# Shaping an antibody against the PLAT domain of 12R-lipoxygenase

The target is the PLAT domain of rat arachidonate 12-lipoxygenase, 12R-type. Its binding site consists mostly of loops, with exposed hydrophobic side chains beside polar and charged ones.

Target sequence: ATYKVKVATGTDFFSGTLDSISLTIVGTQGESHKQRLNHFGRDFATGAVDDYTVQCQQDLGELIIIRLHKEPHSFLPKDPWYCNYVQICAPNCRVYHFPAYQWMDGYETLSLREATGK

Starting antibody Fv: VH: QVQLVQSGAEVKKPGSSVKVSCKASGGSFSDHDINWVRQAPGQGLEWMGGILPLYDIINYAQKFQGRVTITADKSTSTAYMELSSLRSEDTAVYYCARSPPYKSDDPDDEEVWGQGTTVTVSS VL: QSVLTQPPSASGTPGQRVTISCSGSSSNIGLSYVNWYQQLPGTAPKLLIYDDNERPSGVPDRFSGSKSGTSASLAISGLQSEDEADYYCAAADADLEGVVFGGGIKLTVL

Computed backbone of the complex, before any changes:
């Protein structure tokens, strides 16, 4: 099953990150493996809205929670990230919203609840 | 295809310095992590430090802090590692390795290693 | 003294499955993706597995990686004589702000 993911980074100076960002998607029918969000070009630049395609072996049903995993990248120093939101378009064309609007300062996992009110 | 070609073998005396070059050909250079890894005879791999030229981010393994200098010349797509105050235990093969582009999902942008540079430190 | 712990050697017979371990901590394997390297005698290391369990192009699917907590494993199924090599795990370490390697494991195919 294919999920289309948008990740919006904050627009203030230094909101972006060079750290590794990975995603886990949790639905009513299961959860995805943790997957690195990586595409051609710069990821998570200040003010960016980055698009990713995430493959799952099965349909996850209705999406409940995601986890954003901010992790070290090689020898690079810790680099705080301000995430605005994540949006996921499921295979059935339903769009889910996961607002963050907060810093991830360290190497940590942030759980975000779906907030479309459905 | 990206290739990393390193400078030739060196024989050095204790107390001297060695500077090893690592030239990339093909593809972009400045947006890749370049790591230096050494391997003493019969021993394992040991990370020395790395550089991300695009942002001039450089870091060194604590063991080598103060003796190693890593630089890059973006105009020639060449990274350098200089190790000073050489001792006999610095005898090793020195490798450079280029990670995939900083952010890429292209399978052809996989990690590339240089051929290695043998540095022998003897009296 | 390597930061990641690997047994110094392992062996298997052709056709068997062998598992190579790598033990780390919450500052490295517990936070970061693990890479595996194969090194044949007299050659540079070659990336075998990246991001815990992904294979680069050209690596057979009989090589697989996995991770649990602060430990990682490389499994080789259908063991072949050409698999005789040294194997290293590697990861970023948040406390050291760098890359750490295991001590390497010499795999012998009997």
């Amino acid at each position: 099953a294919t999920y289309k993911v948008k990740v919006a980074t904050g627009t203030d100076f230094f909101s972006g990150t060079l750290d590794s960002i990975s995603l886990t998607i949790v639905g009513t029918q299961g959860e995805s493996h943790k997957q690195r969000l990586n595409h051609f070009g710069r990821d998570f630049a200040t003010g960016a809205v980055d698009d990713y395609t995430v493959q799952c072996q099965q349909d996850l049903g209705e999406l409940i929670i995601i986890r954003l995993h901010k992790e070290p990248h090689s020898f690079l120093p810790k680099d705080p990230w301000y995430c605005n939101y994540v949006q996921i378009c499921a295979p059935n064309c339903r769009v889910y919203h996961f607002p963050a609007y907060q810093w991830m300062d360290g190497y940590e996992t942030l759980s975000l609840r779906e907030a479309t009110g459905k | 295809q990206v290739q990393l070609v390193q400078s030739g073998a060196e024989v050095k005396k204790p107390g001297s310095s060695v500077k090893v070059s690592c030239k990339a050909s093909g593809g972009s250079f400045s947006d890749h992590d370049i790591n230096w890894v050494r391997q003493a005879p019969g021993q394992g791999l040991e990370w020395m430090g790395g550089i991300l030229p695009l942002y001039d981010i450089i870091n060194y393994a604590q063991k080598f802090q103060g003796r190693v200098t890593i630089t890059a010349d973006k105009s020639t797509s060449t990274a350098y590692m200089e190790l000073s105050s050489l001792r006999s235990e610095d005898t090793a093969v020195y490798y450079c390795a280029r990670s995939p582009p900083y952010k890429s999902d292209d399978p052809d942008d996989e990690e590339v290693w240089g051929q290695g540079t043998t540095v022998t430190v003897s009296s | 003294q390597s930061v990641l712990t690997q047994p110094p050697s392992a062996s298997g017979t052709p056709g068997q499955r062998v598992t190579i371990s790598c033990s780390g901590s919450s500052s490295n394997i517990g936070l970061s993706y693990v890479n595996w390297y194969q090194q044949l005698p007299g050659t540079a290391p070659k990336l075998l597995i990246y991001d815990d369990n992904e294979r680069p192009s050209g690596v057979p699917d009989r090589f697989s990686g996995s991770k649990s907590g602060t430990s990682a494993s490389l499994a080789i199924s259908g063991l072949q004589s050409e698999d005789e090599a040294d194997y290293y795990c590697a990861a970023a370490d948040a406390d050291l702000e760098g890359v750490v390697f295991g001590g390497g494991i010499k795999l012998t195919v009997l």

All structures and binding effects here are computed, and none is measured. Numbering runs sequentially along each chain. Binder residues are marked HC (heavy chain) or LC (light chain), and unmarked residues belong to the target. Each mutant is built on and compared with the baseline, the best design so far.

## HC K103D/LC L31R

What happens if one loop reverses a charge and another gains one?

Prediction: The pair greatly destabilizes the complex. In the baseline, HC Lys103 lies against target Asp43, and LC Leu31 against Pro72 and Tyr107. The mutant cannot be placed reliably, so its contacts offer no explanation.

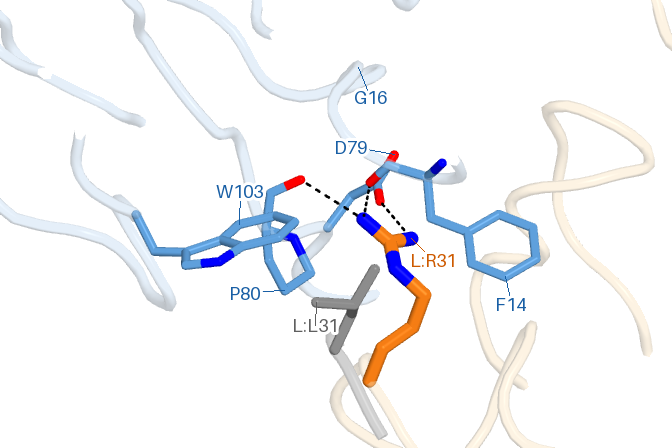
LC L31R near target Phe14, Asp79 and Trp103, with the old binder overlaid on the new pose (old side chain gray, new orange, target blue). Each close-up shows one of several predicted models, with close polar atoms joined by dashes; the text counts only contacts that most of the models share.

## LC Y33L

Can leucine stand in for this CDR-L1 tyrosine?

Prediction: Modelled binding is far weaker. LC Tyr33 rests against Lys34 and Arg36 and hydrogen-bonds to Ser22 and the Arg36 backbone. With leucine, no dependable binding geometry emerges, suggesting that the ring, the hydroxyl or both matter.

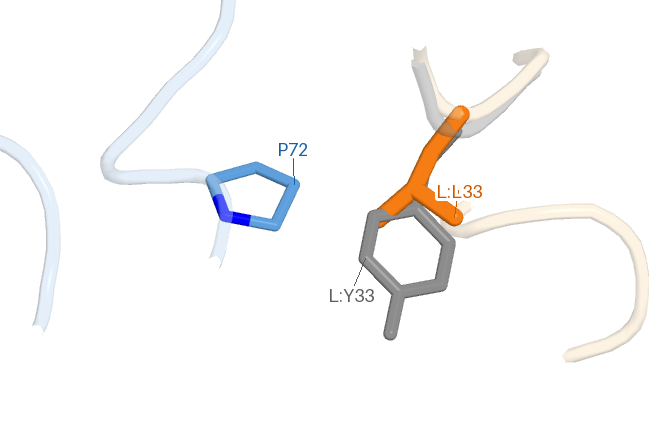
LC L33 replaces tyrosine (Y33L) near target Pro72, with the old binder overlaid on the new pose.

## LC V99L

What does an extra carbon do in CDR-L3?

Prediction: It is tolerated, and the baseline stands. Both side chains touch Ser74. HC Tyr102 trades contacts with Leu18 and Leu76 for Asn38, Phe40 and Asp43, with no net benefit.

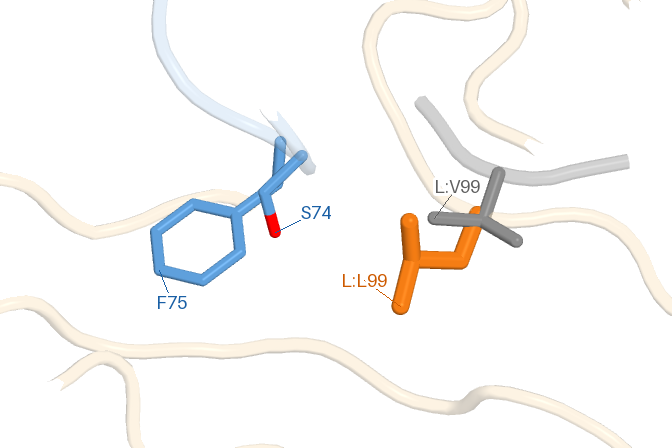
LC V99L beside target Ser74 and Phe75.

## LC Y33F

What if the ring stays and only the hydroxyl goes?

Prediction: The calculation slightly favors this mutant, which becomes the baseline. LC Phe33 gives up the hydrogen bonds but still contacts Ser22, Lys34 and Arg36. Set beside the leucine result, this suggests that the flat ring is what counts against these long side chains.

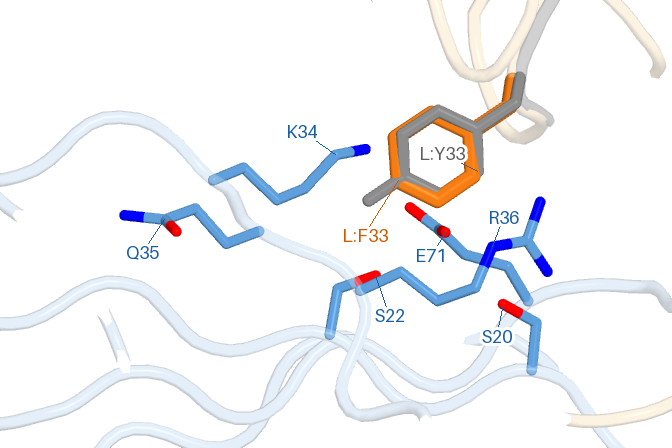
LC Y33F among target Ser22, Lys34 and Arg36.

## HC K103D/LC L31R with LC Phe33

How does this pair fare on the new baseline?

Prediction: It is severely damaging and is dropped. HC Lys103 only grazes Asn38 and His39 here, whereas aspartate makes a backbone hydrogen bond with Gly41. LC Arg31 keeps leucine's partners and bonds to the Tyr107 backbone. However, HC Asp33 loses its bond to His73, and LC Phe33 loses Ser22 and Lys34. These losses may outweigh the gains, though neither substitution can be singled out.

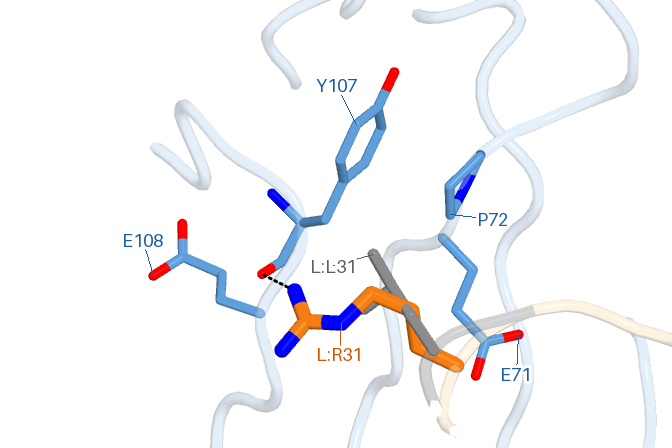
LC L31R beside target Pro72 and Tyr107.

## HC D33L/K103D

Suppose the charge reversal comes with a leucine in CDR-H1. What then?

Prediction: Computed binding is about the same, so neither is kept. HC Leu33 exchanges the His73 hydrogen bond for contact with Leu76 while retaining Phe75. HC Asp103 meets Gly41 and Arg42, and the light chain loses contact with Pro72, Ser22 and Lys34. Opposing effects may be cancelling.

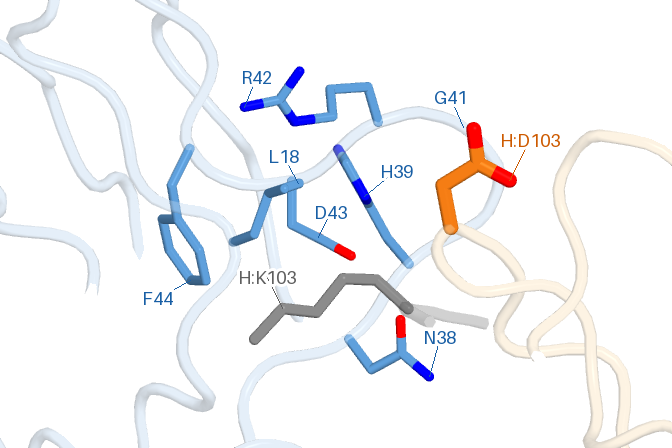
HC K103D near target Asn38, Gly41 and Arg42.

## HC D33L/Y102F

And if that leucine accompanies a phenylalanine in CDR-H3?

Prediction: The pair stabilizes the complex, and both enter the baseline. HC Leu33 again gives up His73 and spans Phe75 and Leu76. HC Phe102 settles against Leu18, Gly41 and Arg42, where the baseline's tyrosine has no steady partner. Nonpolar side chains plausibly suit this hydrophobic patch, but the credit belongs to the pair.

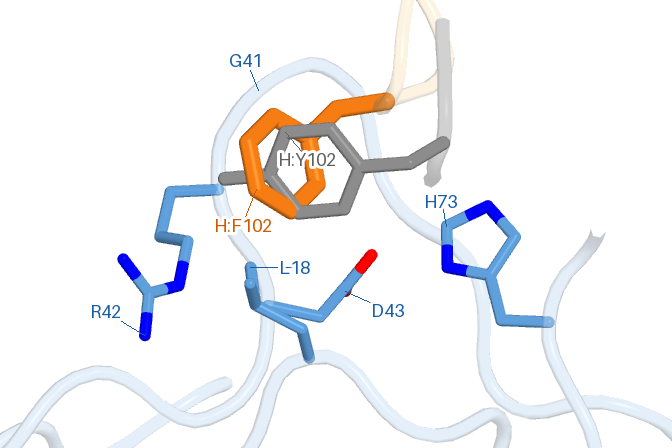
HC Y102F among target Leu18, Gly41 and Arg42.

## LC V99L with HC Leu33 and HC Phe102

Does the altered heavy chain change the answer for this leucine?

Prediction: The substitution remains neutral and is left out. Leucine touches Ser74 just as valine does, and contacts regained elsewhere with Arg42 and Tyr107 bring no overall gain.

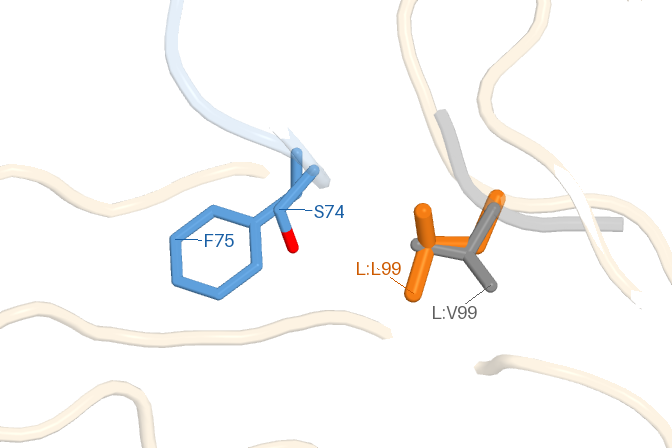
LC V99L next to target Ser74 and Phe75.

## HC P101L

What follows when a CDR-H3 proline becomes leucine?

Prediction: Modelled binding is stronger, making this the baseline. HC Pro101 has a backbone hydrogen bond to His73, while leucine merely brushes Leu18, His73 and Leu76. The contacts do not explain the gain, although freeing the loop from proline's constraint is one possibility.

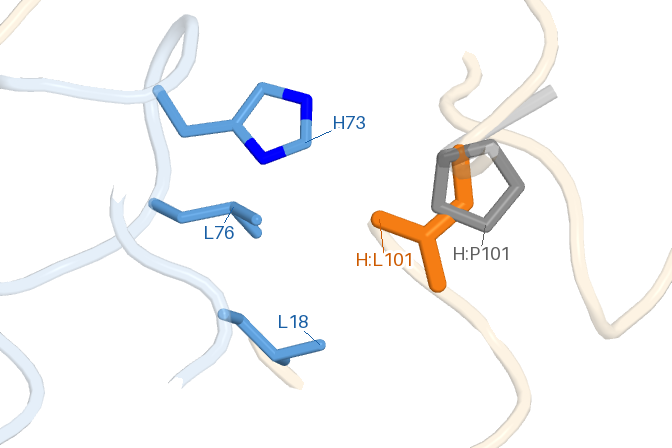
HC P101L near target Leu18, His73 and Leu76.

## LC F33W

How does a larger ring do against Arg36?

Prediction: Tryptophan is tolerated without advantage, so phenylalanine stays. It keeps the Arg36 contact and adds hydrogen bonds to Ser20 and Glu71. Such bonds seem to earn little here, perhaps because they only replace bonds to water.

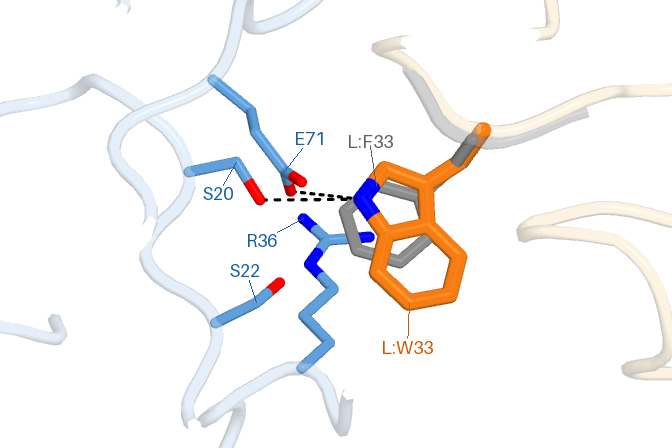
LC F33W among target Ser20, Arg36 and Glu71.

## HC L33A/LC F33Y

What if the CDR-H1 leucine shrinks while the light chain regains its hydroxyl?

Prediction: The calculation disfavors the pair, and the baseline holds. HC Ala33 reaches Phe75 but not Leu76, and CDR-H2 loses contacts with Leu76 and Pro77. LC Tyr33 restores its bonds to Ser22 and Arg36. Thinner hydrophobic cover is a likely cost, though tyrosine, slightly behind phenylalanine earlier, may contribute.

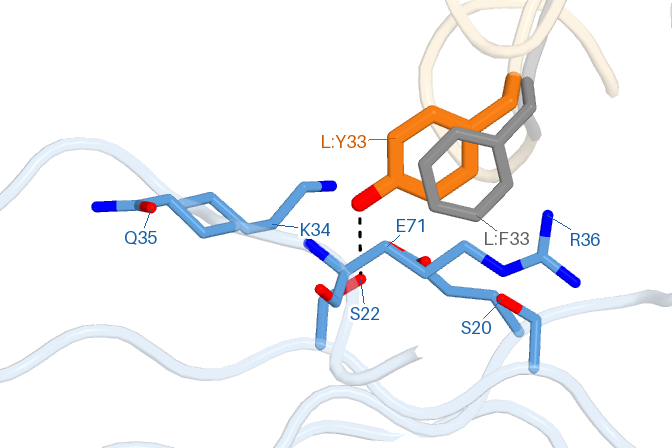
LC F33Y among target Ser22, Lys34 and Arg36.

## HC S104W

What does a bulky ring do in place of this serine?

Prediction: Computed binding hardly changes, and serine stays. HC Ser104 skims Phe40, whereas tryptophan lies against Gly41. Neighboring HC Lys103 loses contact with Asn38 and Phe40, so one contact seems to come at the expense of others.

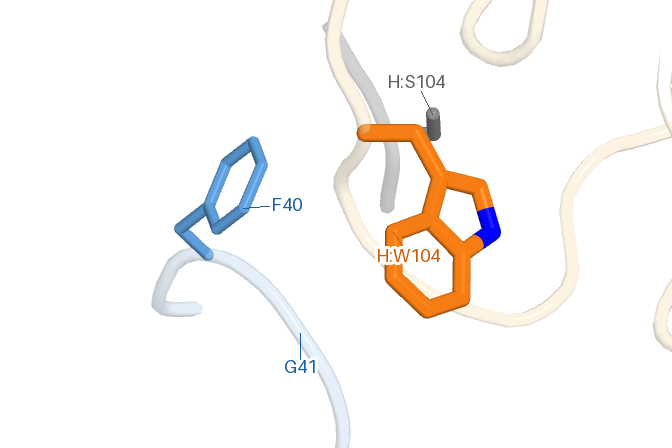
HC S104W beside target Phe40 and Gly41.

## HC I34Y

Does a tyrosine at this CDR-H1 position make a difference?

Prediction: It is tolerated but not adopted. Isoleucine and tyrosine both make only glancing contact with Phe75, so this side chain probably contributes little to the interface.

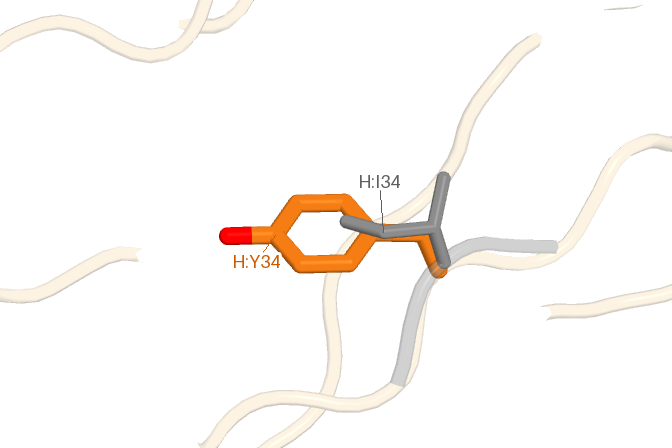
HC I34Y, with no target residue close enough to be drawn.

## HC K103D

What does the charge reversal do by itself?

Prediction: It destabilizes the complex, so lysine remains. In this baseline, HC Lys103 runs along Asn38, His39 and Phe40 and shares a backbone hydrogen bond with Gly41. Aspartate engages only Asn38, and HC Asp105 loses Phe40. Lysine's reach may matter, as may its charge near a loop bearing Asp43.

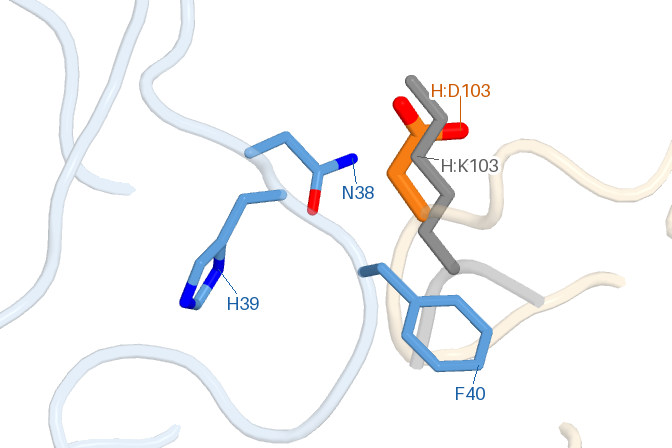
HC K103D beside target Asn38, His39 and Phe40.

## HC I51V/I57H

How does CDR-H2 respond when its isoleucines become valine and histidine?

Prediction: The calculation has no clear preference, and the baseline is unchanged. HC Val51, like isoleucine, scarcely reaches Phe75, while HC His57 preserves the contacts with Leu76 and Pro77. The same surface appears to stay covered.

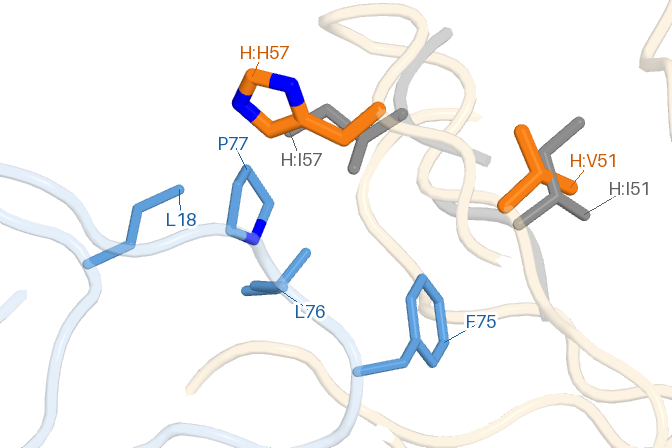
HC I51V/I57H near target Phe75, Leu76 and Pro77.

## HC N59L/LC A94Y

What comes of offering more nonpolar surface to Phe75 and Tyr107?

Prediction: Modelled binding is weaker, and both are set aside. HC Leu59 still touches Phe75 but cannot make asparagine's hydrogen bond to its backbone. LC Tyr94 contacts Tyr107, as alanine does. The lost bond is a plausible cause, but the tyrosine's bulk cannot be excluded.

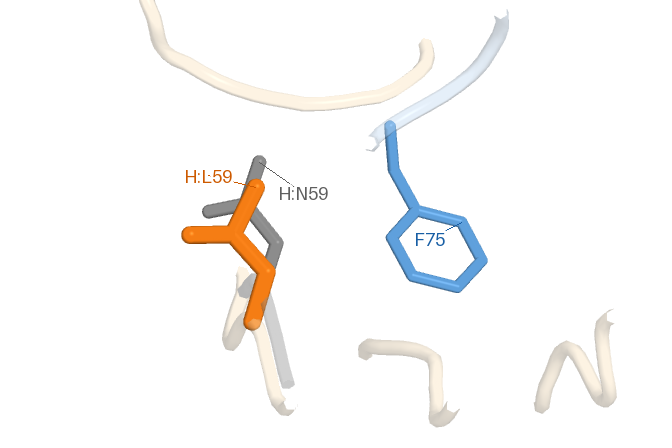
HC N59L beside target Phe75.

## HC F102W

What happens when this CDR-H3 ring grows?

Prediction: The change is neutral, so phenylalanine is retained. Tryptophan meets the same Leu18, Gly41 and Arg42, and its extra area apparently finds no new partner.

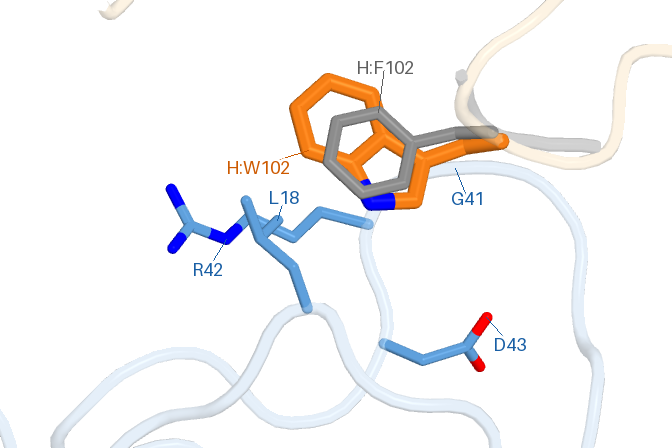
HC F102W among target Leu18, Gly41 and Arg42.

## What this target wants from a binder

The best design carries HC D33L/P101L/Y102F and LC Y33F. Its predicted binding is far stronger than that of the start, and its interface is modelled with confidence.

Final design: VH: QVQLVQSGAEVKKPGSSVKVSCKASGGSFSDHLINWVRQAPGQGLEWMGGILPLYDIINYAQKFQGRVTITADKSTSTAYMELSSLRSEDTAVYYCARSPLFKSDDPDDEEVWGQGTTVTVSS VL: QSVLTQPPSASGTPGQRVTISCSGSSSNIGLSFVNWYQQLPGTAPKLLIYDDNERPSGVPDRFSGSKSGTSASLAISGLQSEDEADYYCAAADADLEGVVFGGGIKLTVL

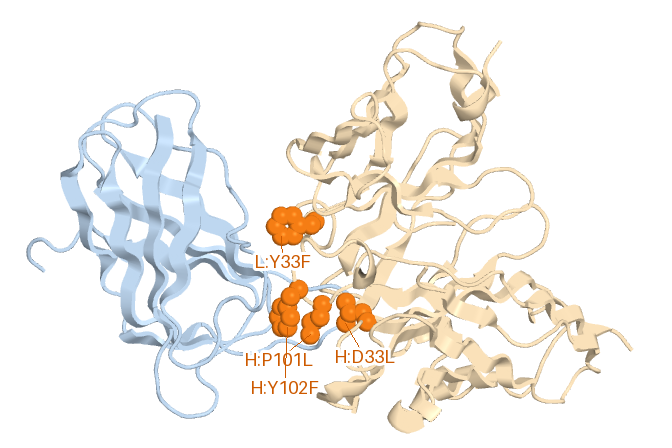
The whole final complex, with the target pale blue, the binder pale orange and the side chains changed from the start as orange spheres.

The predictions favor hydrophobic cover over target Phe75, Leu76 and Pro77, supplied by HC Leu33, HC Trp47, HC Leu52 and HC Ile57, with HC Asn59 bonding to the backbone. In CDR-H3, they favor leucine over proline at HC 101, phenylalanine or tryptophan at HC 102 against Leu18, Gly41 and Arg42, and lysine at HC 103 along the Asn38 loop. Target Arg36 is best served by an aromatic ring at LC 33, alongside a salt bridge from LC Asp51.

The calculation disfavors leucine at LC 33 and aspartate at HC 103, especially with LC Arg31, as well as the pairs HC L33A/LC F33Y and HC N59L/LC A94Y. Extra bulk at HC 34, HC 104 or LC 99 brings no predicted benefit.